The starting design was an antibody Fv set against the C-terminal nickel-binding domain of the transcription factor NikR from a Candidatus Lokiarchaeota archaeon. Structures and outcomes alike are computer predictions, not measurements. Residues are numbered sequentially along each chain, not by an antibody scheme.

Target: MTAEEVEDAASYEISNNLVPVSKKILGNMIIVAPQENGVLKKLNKIETEFKQQIISKNQMYNPKSISIFLVFEGSIQELQEIVVEINSIKEIKNFRYLIIN

Starting design: VH: QVQLVQSGAEVKKPGASVKVSCKASGYTFTSLYSHWVRQAPGQGLEWMGTINLYNGNTNYAQKFQGRVSMTRDTSTSTVYMELSSLRYEDTAVYYCARNRDGSAGISRRRAVSALAYWGQGTLVTVSS VL: QSVLTQPASVSGSPGQSITISCTGTSSDIGLLDYLSWYQQHPGKAPKLMIYEATKRPSGVSSRFSGSKSGNTASLTISGLQAEDEADYYCFSYLIVIPGVFGGGTKLTVL

A model of the two together, with the target as the first chain:
Amino acid sequence: MTAEEVEDAASYEISNNLVPVSKKILGNMIIVAPQENGVLKKLNKIETEFKQQIISKNQMYNPKSISIFLVFEGSIQELQEIVVEINSIKEIKNFRYLIIN
Amino acid sequence: QVQLVQSGAEVKKPGASVKVSCKASGYTFTSLYSHWVRQAPGQGLEWMGTINLYNGNTNYAQKFQGRVSMTRDTSTSTVYMELSSLRYEDTAVYYCARNRDGSAGISRRRAVSALAYWGQGTLVTVSS
Amino acid sequence: QSVLTQPASVSGSPGQSITISCTGTSSDIGLLDYLSWYQQHPGKAPKLMIYEATKRPSGVSSRFSGSKSGNTASLTISGLQAEDEADYYCFSYLIVIPGVFGGGTKLTVL
Repeated sequence: MTAEEVEDAASYEISNNLVPVSKKILGNMIIVAPQENGVLKKLNKIETEFKQQIISKNQMYNPKSISIFLVFEGSIQELQEIVVEINSIKEIKNFRYLIIN
Repeated sequence: QVQLVQSGAEVKKPGASVKVSCKASGYTFTSLYSHWVRQAPGQGLEWMGTINLYNGNTNYAQKFQGRVSMTRDTSTSTVYMELSSLRYEDTAVYYCARNRDGSAGISRRRAVSALAYWGQGTLVTVSS
Repeated sequence: QSVLTQPASVSGSPGQSITISCTGTSSDIGLLDYLSWYQQHPGKAPKLMIYEATKRPSGVSSRFSGSKSGNTASLTISGLQAEDEADYYCFSYLIVIPGVFGGGTKLTVL
């Protein structure tokens, strides 16, 4: 645990800054949701959790729903996480995303 | 315990379509994704695609784009895979599978990548 | 496009330990953290043996263990038994990355 993390030689790696760099994923996301407080609260919580990876957000009003457009930048693990969370909201009308890099 | 029961074996002619069903029963029905995996005689496993059980969104392997359609009926806990324009090389056992049931947000985020529950398989034979 | 490479076959005697490798060709995006292993006996559906590269579901014998190092995941079976004779597949799937199975490894118990 902690002792093993100390032995990770993090201080040793500092002098040789050649750690492999993970590829960042740039993606566009479109979410169509009903204008219902419970759904919007769930979406707001997700947006707050991933605030550092959401580099822009726009939204547009439809007669019965809201369309949210996100630009996402992060690791593949972070992309997996936000996609799973959005897909866990049963009330979402549509959710689509596209990796652009 | 989750059980996945698939429809019975089918014999089809080249050019036809086949629709395989997979009905879930048991205690845990909170898996997010249903997968379809096929296995030609004497061959390995081949991933075909997924359907999100909450919203119906699909993601297909490029090889099957345009020929595969996955749908779900939430009222009967059943998913369907339809493969059109059948060829001899589509002869295979077709499996449905579902991811592990996540118990927490973090657990759910990782659980979707593992196929914990499998149907018994459906043999589809394409023969003239 | 991801590819998972496994040896076509491995063999061992009862009581021995054997290791089956699964080597990716993908970039440094961490796909092995989500890798799973499946056992398939003839005529049967696959069974999940290892998930998240190293974790064992309840009901799977502790003789089965998973590990990863670099771009290679490994399934190790200790105390080999006749019932372990089967085909073994590694699998990688993230929602945004198409699923891919390794080619499979036939384990023979001599």

The Fv sat along the target's helical stretch from I76 to S88. Light-chain CDR-L1 and CDR-L3 covered the end around target I76 and Q80, while heavy-chain CDR-H3 lay over the middle and reached a cluster of glutamates. At the other end, heavy-chain CDR-H1 and CDR-H2 surrounded target N87 and extended to the following loop and strand.

## Step 1: light-chain Y34L

Light-chain Y34L, in CDR-L1, was predicted to bind worse than the starting design. The tyrosine had rested against target Q77, and with leucine the complex could not be modelled reliably. A broad ring with a polar tip may suit that glutamine better than a shorter aliphatic side chain.

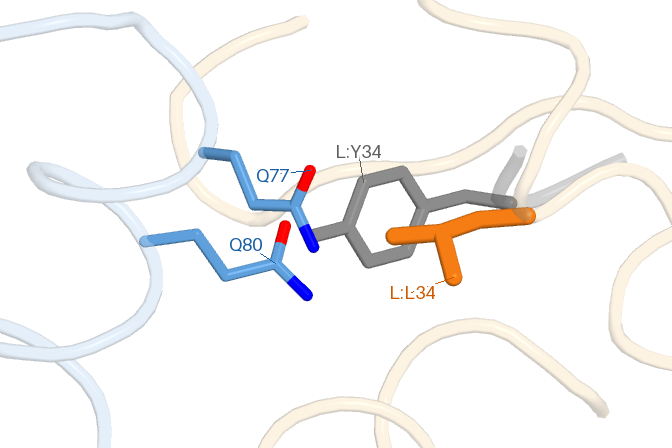
Light-chain Y34L beside target Q77 and Q80, with the old side chain gray, the new one orange and target residues blue. Each close-up shows one of several predicted models, with close polar atoms joined by dashes; the text follows the consensus of the predictions, so the two can differ.

## Step 2: heavy-chain R109I

In CDR-H3, heavy-chain R109I was predicted to be deleterious. The arginine had formed salt bridges with target E49, E81 and E85, packed against E81, V84 and E85, and hydrogen-bonded to Q80 through its backbone. The variant's placement was uncertain, but isoleucine has no charge to offer this acidic patch, which probably explains the result.

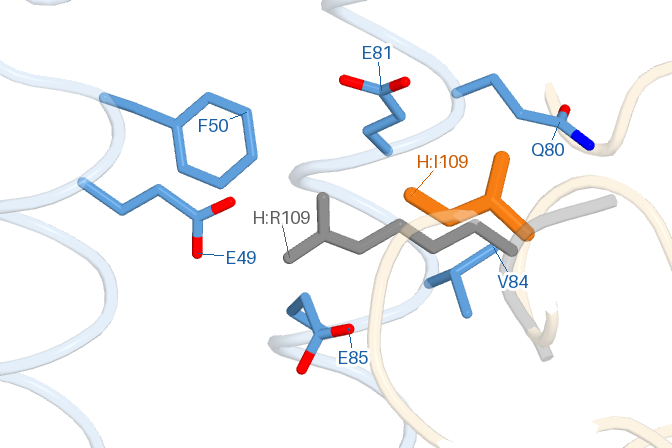
Heavy-chain R109I, overlaid on the earlier pose, with target E49, Q80, E81, V84 and E85.

## Step 3: light-chain L94S

Worse binding was predicted for light-chain L94S, in CDR-L3. The leucine had leaned on target Q80, and the serine variant gave no trustworthy arrangement. Glutamine has methylene groups that a nonpolar neighbor can cover, and serine may be too small to do so.

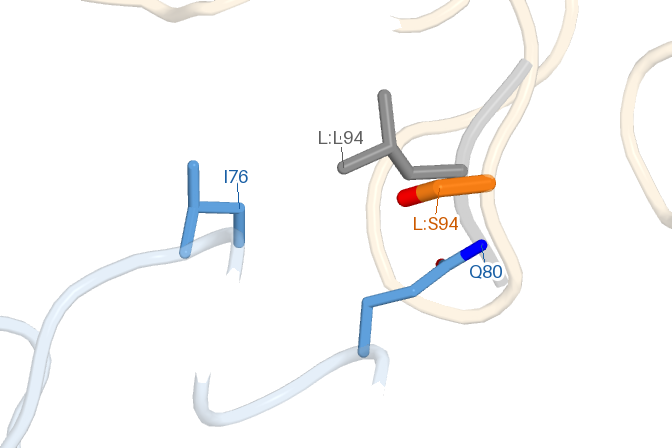
Light-chain L94S, overlaid on the earlier pose, near target I76 and Q80.

## Step 4: light-chain I29Q

The CDR-L1 substitution light-chain I29Q was predicted to be neutral. The isoleucine had no consistent target contact, so there may have been little to lose. The variant's position on the target was doubtful, however, making this weak evidence that a polar residue fits. The starting design remained the current lead.

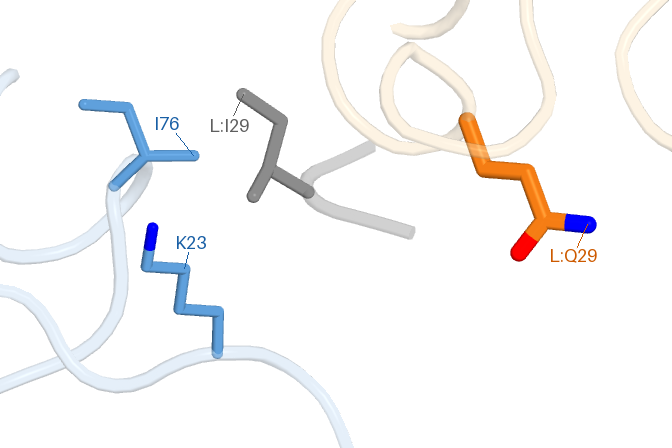
Light-chain I29Q, overlaid on the earlier pose, with target K23 and I76.

## Step 5: heavy-chain R109L

Heavy-chain R109L was predicted to bind worse. No dependable binding geometry emerged. Leucine branches farther from the backbone than isoleucine, but it is equally unable to replace arginine's salt bridges to target E49, E81 and E85. The shared outcome suggests that hydrophobic bulk alone is insufficient here.

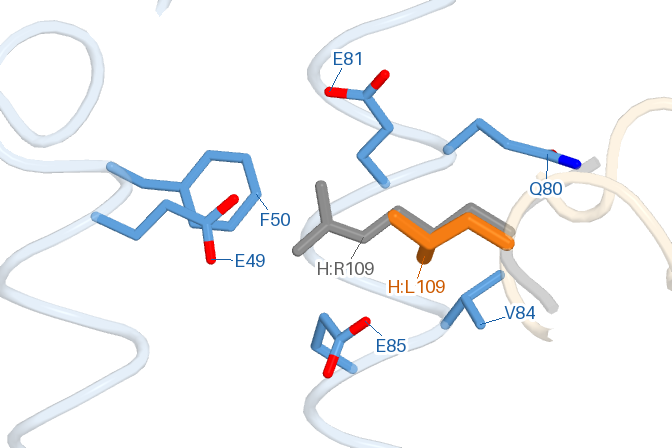
Heavy-chain R109L, overlaid on the earlier pose, among target E49, E81, V84 and E85.

## Step 6: light-chain V96I

For light-chain V96I, in CDR-L3, the prediction was neutral. Isoleucine touched the same target residues as valine: I76, L79 and Y97. This hydrophobic patch between helix and strand apparently had room for an extra carbon without rewarding it, and the current lead kept valine.

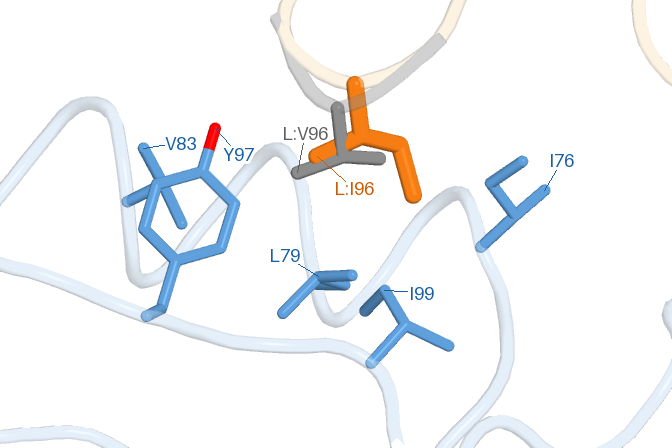
Light-chain V96I against target I76, L79, V83 and Y97.

## Step 7: light-chain I97D

Light-chain I97D, also in CDR-L3, was predicted to be deleterious. The isoleucine had made a nonpolar contact with target I76, whereas the aspartate variant could not be placed with confidence. A carboxylate is costly to strip of water and gains little from a hydrocarbon neighbor, a likely reason for the outcome.

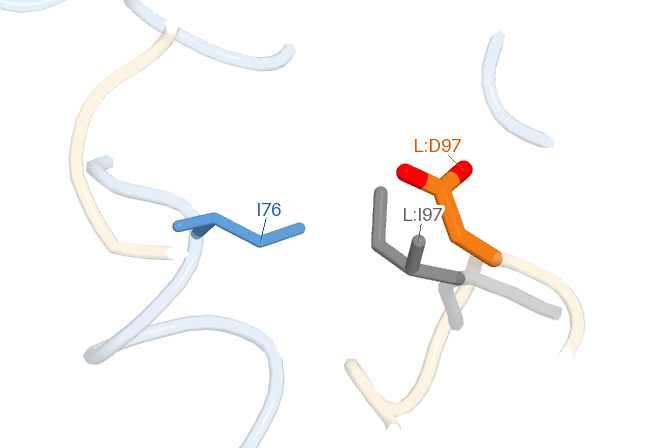
Light-chain I97D, overlaid on the earlier pose, next to target I76.

## Step 8: heavy-chain L32P

Heavy-chain L32P, in CDR-H1, was predicted to bind far better and became the current lead. The leucine had only grazed target V84, N87 and S88, and the proline merely brushed N87. Hydrogen bonds from heavy-chain N55 to target N87 and from heavy-chain S113 to target Q80 disappeared, so the contacts do not explain the gain. Proline restricts the backbone and may have held the loop in a favorable shape.

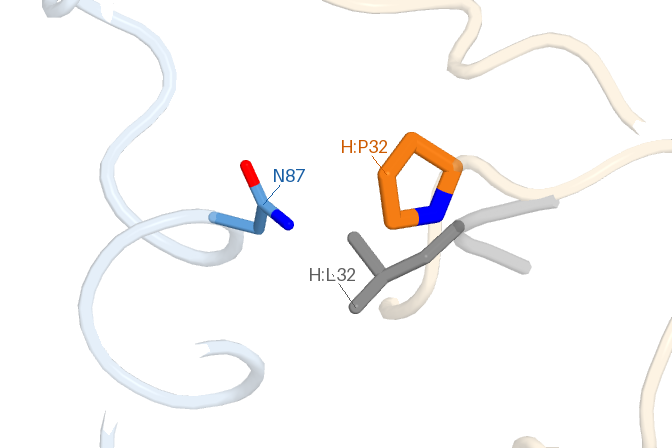
Heavy-chain L32P near target N87, with the old binder overlaid on the new pose.

## Step 9: heavy-chain S34A

Added to L32P, heavy-chain S34A was predicted to be beneficial and was carried forward. Neither residue at this CDR-H1 position made lasting contact with the target. Elsewhere, the backbone of heavy-chain Y54 gained a hydrogen bond to target K93, while light-chain V96 lost touch with target I76. The effect was presumably indirect, with removal of the hydroxyl perhaps altering the packing beneath the loops.

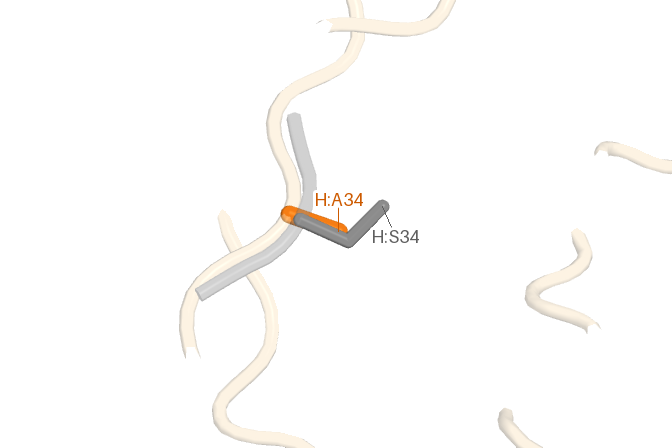
Heavy-chain S34A, with no target residue close enough to be drawn.

## Step 10: light-chain I95V

Better binding was predicted for light-chain I95V, in CDR-L3, and it joined the current lead. Valine preserved the backbone hydrogen bond to target Q80 and the contact with V84, but packed against Q80 in place of V83. Its neighbor, light-chain V96, regained target I76 and added Q80 and V83. Trimming one carbon may have let the loop settle more snugly against the helix.

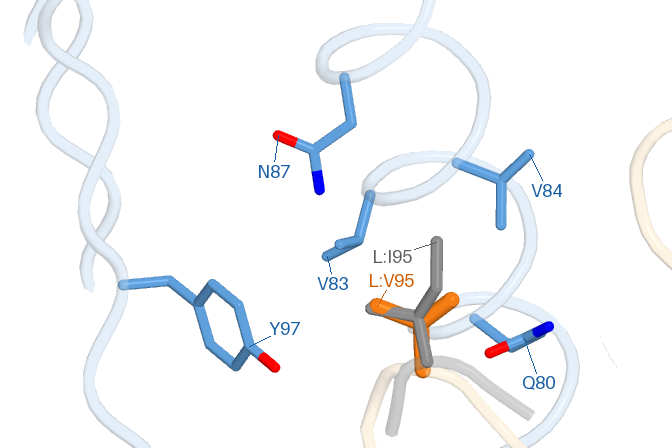
Light-chain I95V with target Q80, V83, V84, N87 and Y97.

## Step 11: light-chain V96W

Light-chain V96W was predicted to be strongly deleterious. In the current lead, the valine nestled among target I76, L79, Q80, V83 and Y97, but tryptophan left the docking unresolved. Since isoleucine had been tolerated earlier, the indole ring was probably too large for the space, despite its hydrophobic character.

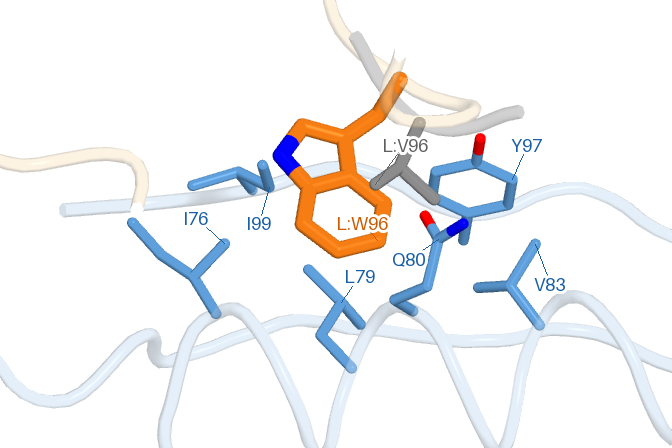
Light-chain V96W among target I76, L79, Q80, V83 and Y97.

## Step 12: heavy-chain N52W

In CDR-H2, heavy-chain N52W was predicted to bind far worse. The asparagine's hydrogen bond to target N87 gave way to simple packing, and the Fv shifted. Heavy-chain Y33 stopped packing against target N87, and heavy-chain Y54 lost target S88 and I89. The large ring seems both to have removed a polar match and to have displaced its neighbors.

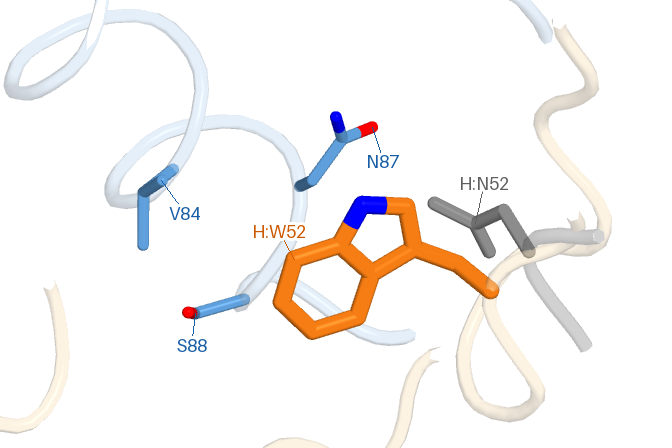
Heavy-chain N52W beside target V84, N87 and S88.

## Step 13: light-chain I29V

Light-chain I29V was predicted to leave binding about the same and was not kept. By this stage the isoleucine touched target P20, a loop residue that the shorter valine did not consistently reach. That peripheral contact appears to have contributed little.

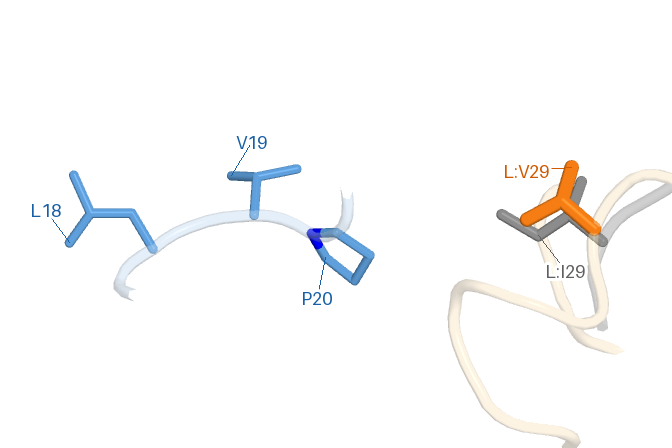
Light-chain I29V near target L18, V19 and P20.

## Step 14: heavy-chain Y33R

A large deleterious effect was predicted for heavy-chain Y33R, in CDR-H1. The tyrosine had both hydrogen-bonded to and packed against target N87, which the arginine scarcely reached. The Fv moved, heavy-chain Y54 lost target I89 and its hydrogen bond to K93, and heavy-chain N55 lost its packing against target K93. Arginine can donate hydrogen bonds, but its flexible, charged side chain was evidently a poor stand-in for the rigid ring.

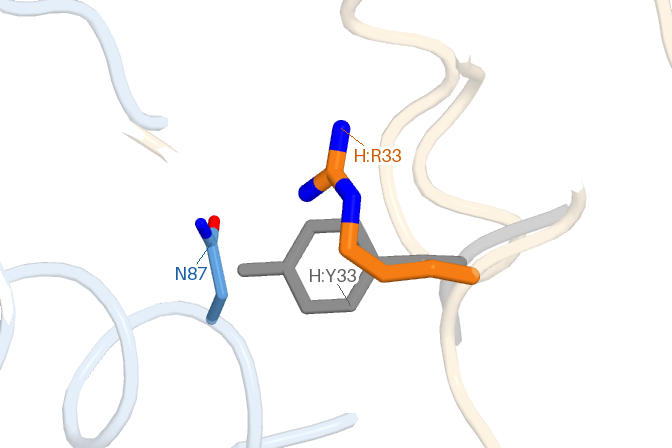
Heavy-chain Y33R near target N87, with the old binder overlaid on the new pose.

## Step 15: heavy-chain Y54Q

Heavy-chain Y54Q, in CDR-H2, was predicted to bind much worse. The tyrosine had lain across target S88, I89 and K90, with its backbone hydrogen-bonded to K93. Glutamine only skimmed target N87. Also lost were the packing of heavy-chain Y33 and the hydrogen bond of heavy-chain N52 with target N87, and the contact of heavy-chain N55 with target K93. The aromatic face may have steadied this whole end of the interface.

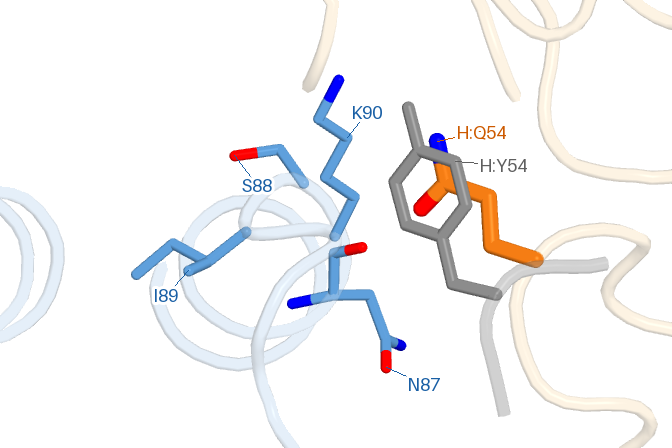
Heavy-chain Y54Q with target N87, S88, I89 and K90.

## Step 16: heavy-chain N52D

The prediction for heavy-chain N52D was strongly deleterious. Aspartate lost the hydrogen bond to target N87 and hardly touched it. Heavy-chain Y33 no longer packed against target N87, and heavy-chain Y54 lost target I89 and its bond to K93. New hydrogen bonds, from heavy-chain N55 to target N87 and from the light-chain V95 backbone to target Y97, did not compensate. Aspartate matches asparagine in size but is charged and lacks its side-chain donor, so this position seems to need the amide's chemistry as well as its shape.

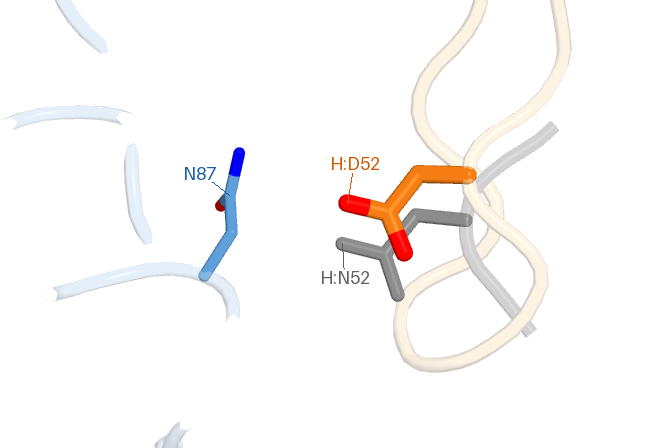
Heavy-chain N52D next to target N87.

## Step 17: heavy-chain R109N

Heavy-chain R109N was predicted to be deleterious. Asparagine retained the backbone hydrogen bond to target Q80 and the packing against E81, but lost the salt bridges and the packing against V84 and E85. With polar and hydrophobic replacements both faring worse, arginine's charge and reach were probably what mattered.

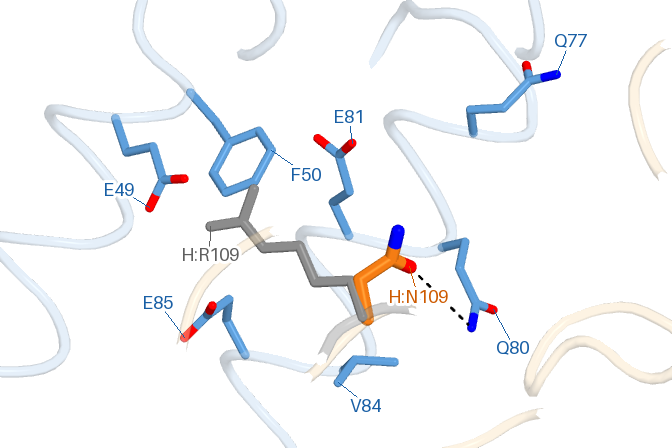
Heavy-chain R109N with target E49, Q80, E81, V84 and E85.

## What the target wants from a binder

The best design combined heavy-chain L32P/S34A with light-chain I95V. It was predicted to bind far better than the starting design, and its interface was modelled with confidence.

Final design: VH: QVQLVQSGAEVKKPGASVKVSCKASGYTFTSPYAHWVRQAPGQGLEWMGTINLYNGNTNYAQKFQGRVSMTRDTSTSTVYMELSSLRYEDTAVYYCARNRDGSAGISRRRAVSALAYWGQGTLVTVSS VL: QSVLTQPASVSGSPGQSITISCTGTSSDIGLLDYLSWYQQHPGKAPKLMIYEATKRPSGVSSRFSGSKSGNTASLTISGLQAEDEADYYCFSYLVVIPGVFGGGTKLTVL

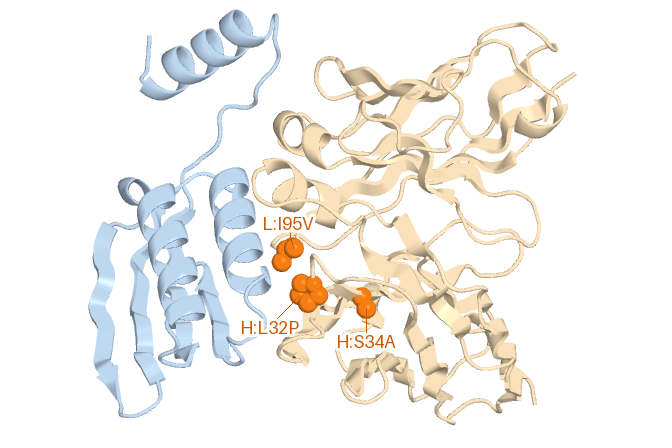
The final complex, with the target pale blue, the binder pale orange and side chains that differ from the start as orange spheres.

At the acidic patch of target E49, E81 and E85, the predictions favor a long, positive side chain, supplied by heavy-chain R109. Heavy-chain R108 also paired with target E85 in the final model, though it was never varied. Around target N87 and the following loop, they favor tyrosines at heavy-chain 33 and 54, with a small, neutral amide at heavy-chain 52.

Along target I76 to V84, the predictions favor aliphatic side chains in light-chain CDR-L3: leucine at 94, valine at 95, valine or isoleucine at 96, and isoleucine at 97. Light-chain Y34 is preferred beside target Q77 and Q80, while light-chain 29 appears tolerant. Proline at heavy-chain 32 and alanine at heavy-chain 34 are favored despite little or no target contact, possibly because they shape the loops.

The predictions argue against removing the charge at heavy-chain 109, giving up these tyrosine rings, forcing tryptophan into heavy-chain 52 or light-chain 96, shrinking light-chain 94 to serine, or placing a carboxylate at heavy-chain 52 or light-chain 97.